# Varying a minibinder against a DOMON domain protein

The target is a DOMON domain-containing protein from Pentapetalae.

Target sequence: MAGNLRLALSVLISLLLKSSAQSQTCLNHTFTDNKVFTSCRDLPQLTSYLHWTYDQNTAKLDMAFRHAGINASDRWVAWAINPNNNLNSAMVGAQALVAISESGGAPRAYTSSIQGYSTQLAEGNISYAISSLRATRQNSEITIYATLTLPNGTTNLVHLWQDGPLSASTPAQHQLATSNLQAKESLDLL

Starting binder: NEELLKGLTEAQKQAVRAVLEEMKDSDDIDKYAAALMKAIQENGPVTPESEEVLTRLAAAIKAEQ

All structures and binding effects here are computed predictions, not laboratory measurements.

Candidate 1. The substitution is T to D at position 55, in the binder's third helix, where threonine makes no lasting contact with the target. With this change, predicted binding improves greatly, and D55 is kept. The aspartate rests against target G116 and hydrogen bonds to S118 and the Y117 backbone. Binder L54 also meets target Y117, while binder Q41 loses its hydrogen bond to target Q173. A carboxylate probably suits the hydrogen bond donors along this target loop.

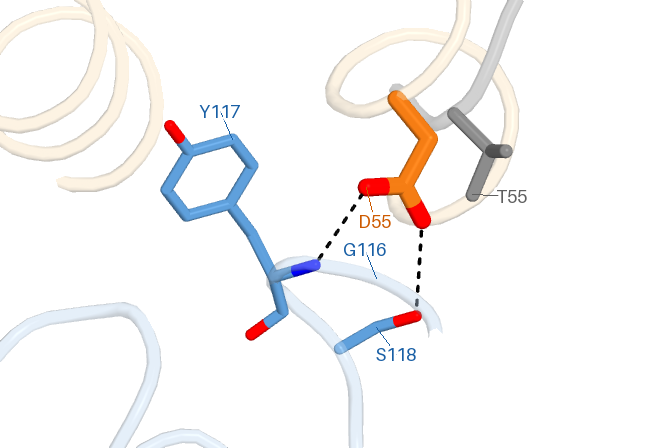
T to D at position 55 beside G116, Y117 and S118, with the old side chain gray, the new one orange and target residues blue. Each close-up shows one of several predicted models, with close polar atoms joined by dashes; the discussion ignores those that don't recur across predictions.

Candidate 2. K to I at position 31, in the second helix, comes with E to K at position 51, in the third. K31 grazes target Q182, while E51 touches target S118 and hydrogen bonds to Q173 and H174. Computed against the best design so far, the outcome is positive, and both carry forward. I31 brushes target L181 and Q182, K51 retains only the S118 contact, and binder Q41 regains its bond to Q173. Freeing Q173 may help, but neither substitution is tested alone.

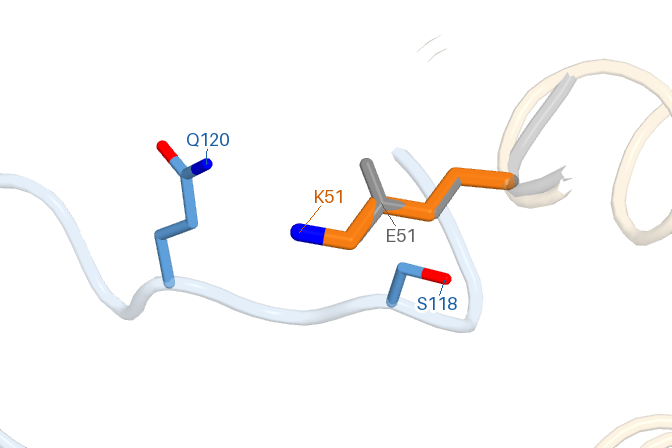
E to K at position 51 near target S118 and Q120, with the old binder overlaid on the new pose.

Candidate 3. This pairs D to S at position 27, in a loop, with D to A at position 30, early in the second helix. D27 only skims target N88. D30 nestles against target S89, A90, M91 and Y117, hydrogen bonds to Y117 and the A90 and M91 backbones, and forms a salt bridge with K184. With both in place, predicted binding is far weaker than for the best design so far. No reliable bound structure emerges. Alanine cannot make those polar bonds, a likely cause, though position 27 may contribute.

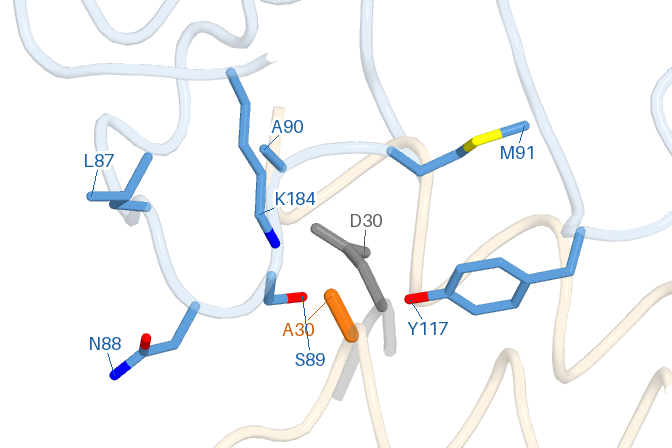
D to A at position 30, overlaid on the earlier pose near target A90, M91, Y117 and K184.

Candidate 4. D to M at position 30 replaces the same aspartate, bonded to the target backbone, Y117 and K184, on its own. With methionine, modelled binding weakens sharply, and the binder cannot be placed with confidence. A long, greasy side chain apparently cannot stand in for a compact charged one here.

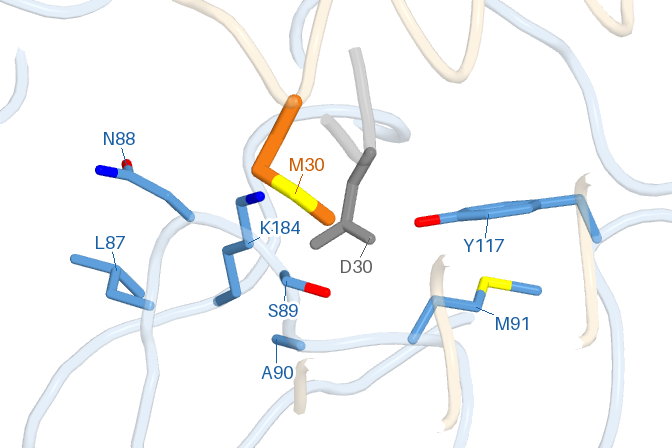
D to M at position 30, overlaid on the earlier pose near target A90, M91, Y117 and K184.

Candidate 5. I to V at position 29 joins D to N at position 30. Next to D30 and its polar network, I29 touches target S89 and shares a backbone hydrogen bond with N88. The computed outcome is strongly negative against the best design so far, and the binding geometry is uncertain. Asparagine has roughly aspartate's shape without its charge, suggesting that charge matters, although the valine could share the blame.

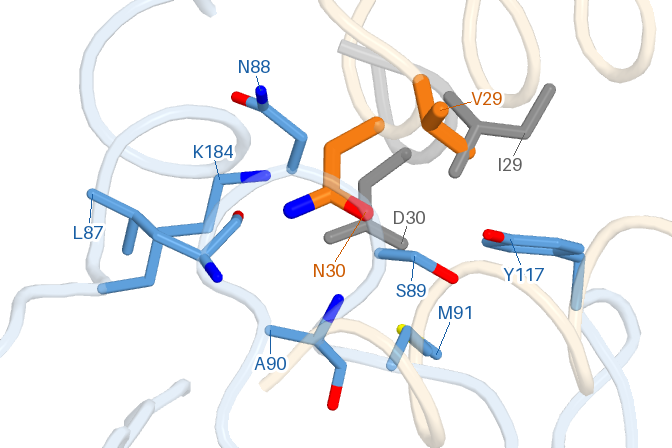
D to N at position 30 and I to V at position 29, overlaid on the earlier pose near target N88, S89 and K184.

Candidate 6. D to Q at position 30 accompanies K to R at position 62, in the third helix. D30 holds the salt bridge to target K184, and K62 hydrogen bonds to target S89. With these in place, binding is expected to be much weaker than for the best design so far. There is no dependable structure to inspect, but losing the carboxylate is again the simplest explanation. The arginine's effect remains unknown.

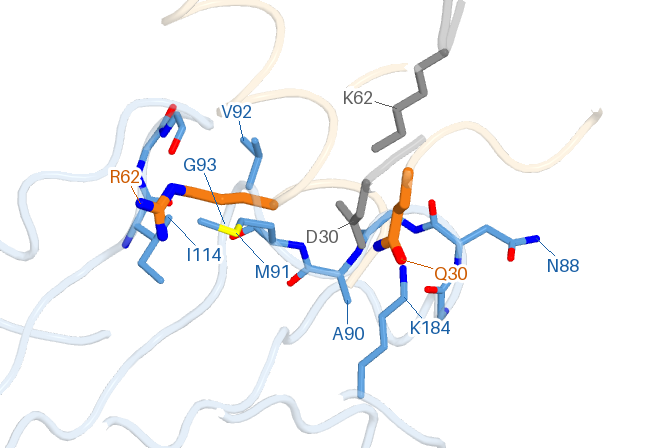
D to Q at position 30 and K to R at position 62, overlaid on the earlier pose near target S89, M91 and K184.

Candidate 7. The substitutions are D to K at position 27, which skims target N88, and K to L at position 62, which hydrogen bonds to target S89. With the pair, predicted binding improves, and both are kept. K27 still only grazes N88, L62 lies against S89, and binder D30 gains a backbone hydrogen bond with N88. The binder may sit more snugly on this loop, though the credit cannot be divided.

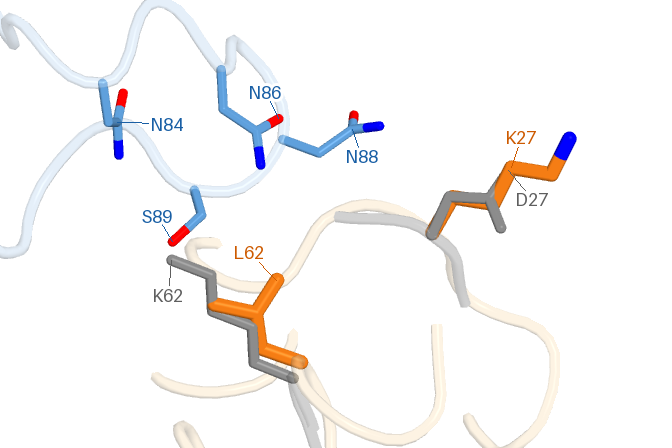
K to L at position 62 and D to K at position 27, with target N84, N86, N88 and S89.

Candidate 8. A to L at position 33 changes a second-helix residue that sits against target Y117. Compared with the best design so far, the computed effect is heavily negative. Leucine still touches Y117, but binder D30 loses its hydrogen bond and packing with that tyrosine, and binder D55 leaves target G116. Contacts gained elsewhere do not compensate. The extra bulk probably crowds Y117 away from D30.

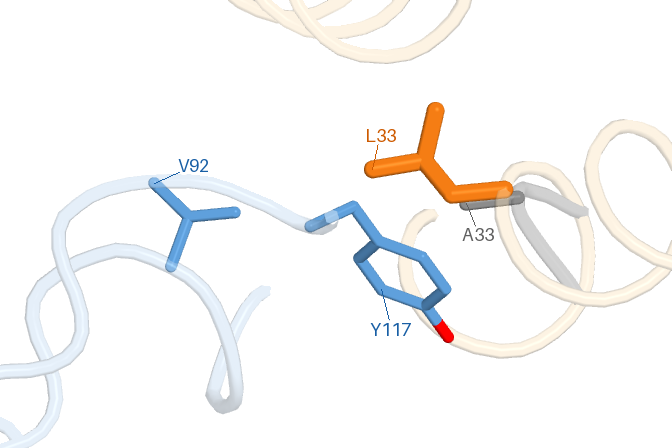
A to L at position 33, with target V92 and Y117.

Candidate 9. A to E at position 34, in the second helix, comes with L to H at position 54, in the third. The old residues touch target L181 and Y117, respectively. With both in place, modelled binding falls far below that of the best design so far. Each keeps its partner, but binder K51 and D55 lose their hold on the target loop from G116 to S118. More polar side chains may be poorly suited to either hydrophobic contact.

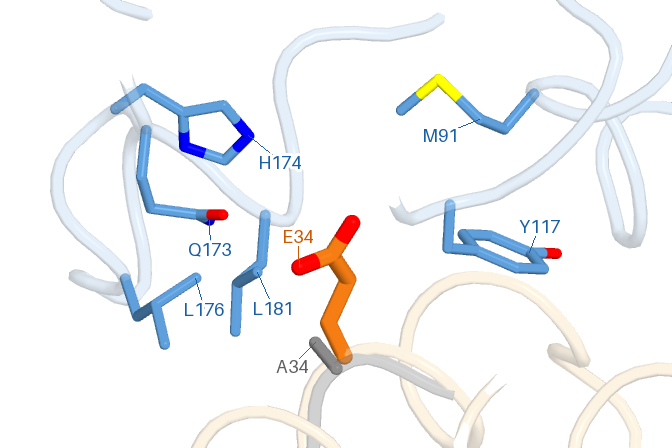
A to E at position 34, with target Y117, L176 and L181.

Candidate 10. This combines D to L at position 28, in the binder's loop, with M to S at position 37, in the second helix. D28 forms a salt bridge with target K184, and M37 leans on target Y117. With these changes, predicted binding drops steeply, leaving no trustworthy pose. Leucine has no charge and serine has little reach, so either loss could be responsible.

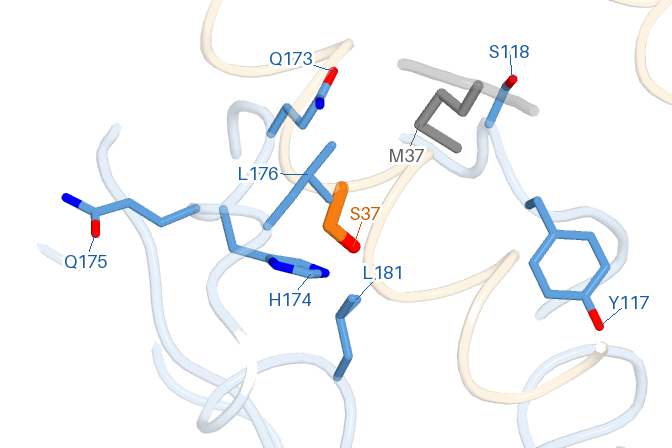
M to S at position 37, overlaid on the earlier pose near target Y117, Q173 and L176.

Candidate 11. D to E at position 30 is paired with I to L at position 31. D30 makes its usual polar bonds, while I31 brushes target L181 and Q182. The computed result is strongly negative relative to the best design so far. Yet E30 retains the aspartate's contacts apart from the backbone bond to target N88, and L31 settles against L181. The contacts hardly explain so large a drop, though the longer glutamate may fit only with strain.

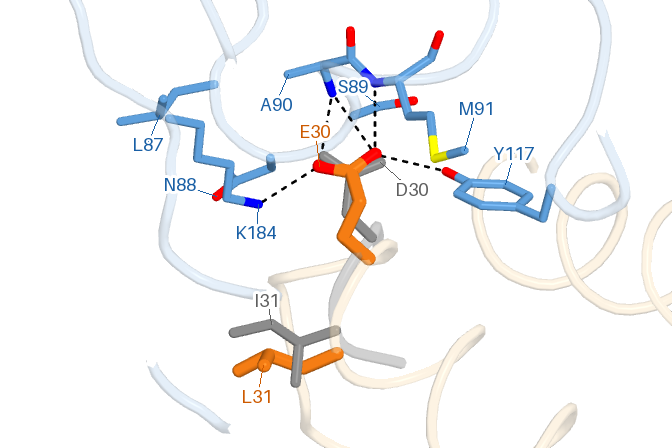
D to E at position 30 and I to L at position 31, with target N88, M91, Y117 and K184.

Candidate 12. The substitutions are I to A at position 31, lightly touching target L181 and Q182, and M to F at position 37, resting on target Y117. With them in place, predicted binding is weaker than for the best design so far. A31 has no stable contact, F37 meets target Q173 instead of Y117, and binder L62 leaves target S89. Reduced hydrophobic packing at either position is a plausible cause.

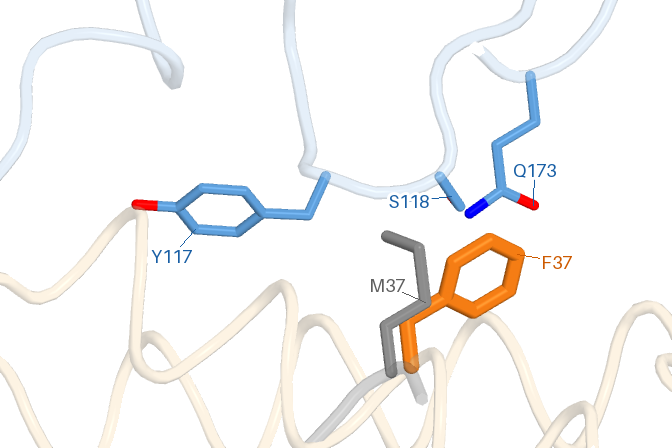
M to F at position 37, with target Y117, S118 and Q173.

Candidate 13. I to L at position 31 now accompanies D to E at position 55. I31 grazes target L181 and Q182, while D55 touches target G116 and bonds to the Y117 backbone. With this pair, modelled binding holds steady, and neither is adopted. L31 contacts L181, and E55 keeps the aspartate's partners while adding bonds to target S118. Binder L54 and L62 lose contacts, perhaps offsetting the gains. Since L31 is tolerated here, E30 looks the likelier problem in candidate 11.

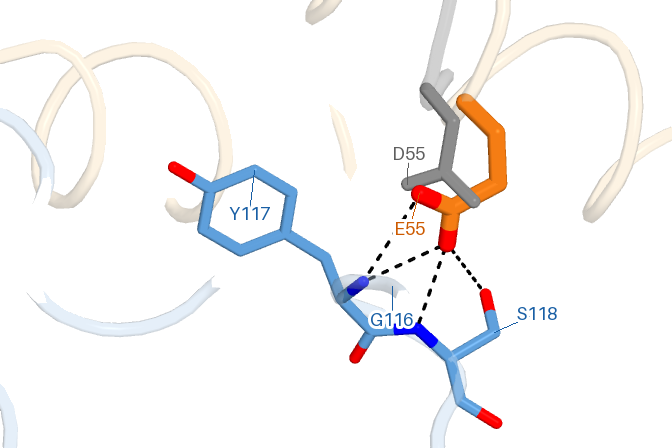
D to E at position 55, with target G116, Y117 and S118.

Candidate 14. A to I at position 34 comes with D to T at position 55. A34 touches target L181, and D55 holds target G116 and Y117. Against the best design so far, the computed outcome is sharply negative. I34 reaches target L176 as well as L181, but T55 makes no persistent contact, and binder L54 and L62 lose theirs. Undoing candidate 1 probably accounts for much of this, leaving the isoleucine's effect unclear.

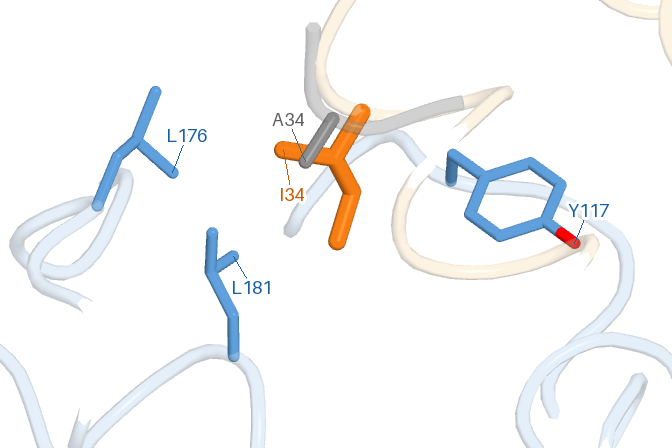
A to I at position 34, with target Y117, L176 and L181.

Candidate 15. Q to Y at position 41 replaces a second-helix residue that hydrogen bonds to target Q173. With tyrosine in place, expected binding is about the same as for the best design so far, so Q41 stays. Y41 only skims target S118 and Q173, while binder M37 gains contacts with target Q173 and L176. The glutamine's bond appears dispensable.

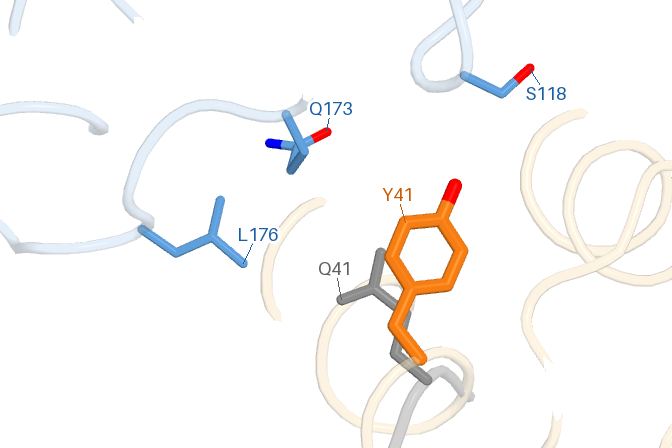
Q to Y at position 41, with target S118, Q173 and L176.

Candidate 16. A to V at position 58 and L to E at position 62 alter third-helix residues that touch target Y117 and S89, respectively. With both changes, predicted binding weakens. V58 still meets Y117 and E62 hydrogen bonds to S89, but binder M37 and L54 lose Y117, and binder D55 loses target G116. Valine may crowd the tyrosine, or position 62 may prefer a nonpolar side chain.

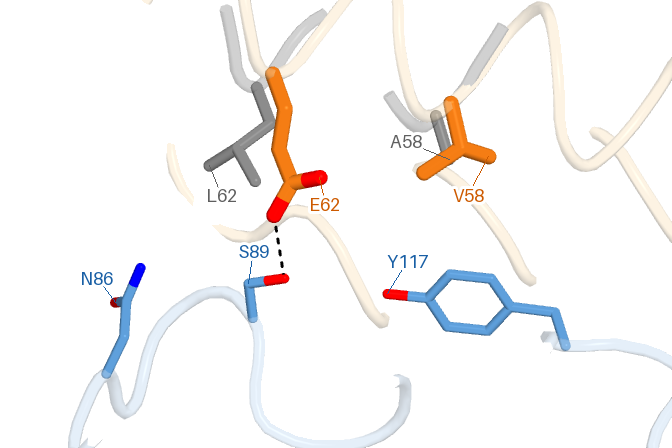
L to E at position 62 and A to V at position 58, with target N86, S89 and Y117.

The best design overall is candidate 7, which carries K27, I31, K51, D55 and L62. It is predicted to bind far better than the starting binder, with a confidently modelled interface.

Final sequence: NEELLKGLTEAQKQAVRAVLEEMKDSKDIDIYAAALMKAIQENGPVTPESKEVLDRLAAAILAEQ

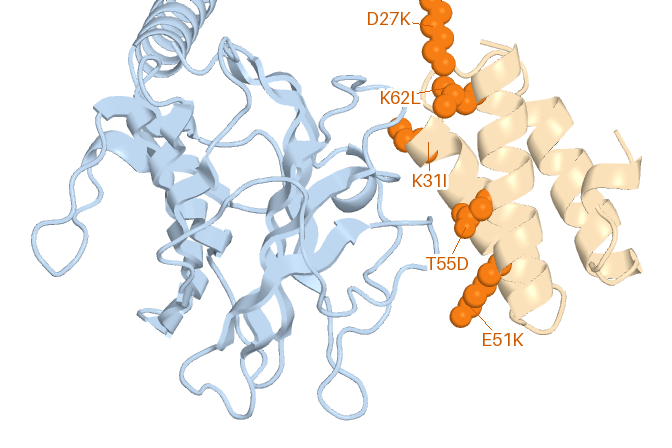
The final complex, with the target pale blue, the binder pale orange and side chains that differ from the start as orange spheres.

The predictions favor two acidic anchors on the binder. Position 30 needs aspartate, which links the target's A90 and M91 backbones, Y117 and K184. Every candidate that replaces it fares far worse, even with glutamate. Position 55 wants a carboxylate facing the target loop from G116 to S118, where glutamate appears acceptable and threonine is much poorer.

Around target Y117, the models prefer close hydrophobic packing from binder A33, M37, L54 and A58, with A34 against target L181. Avoid bulk at position 33 and, on weaker evidence, at 58. Paired substitutions also caution against polar residues at 34, 37 and 54, and against removing binder D28's salt bridge to target K184.

At the edges, the favored binder keeps I29 against target N88 and S89, leucine at 62 and lysine at 51, though none is tested alone. Positions 31 and 41 seem more forgiving, provided the acidic anchors and the packing around target Y117 are largely preserved.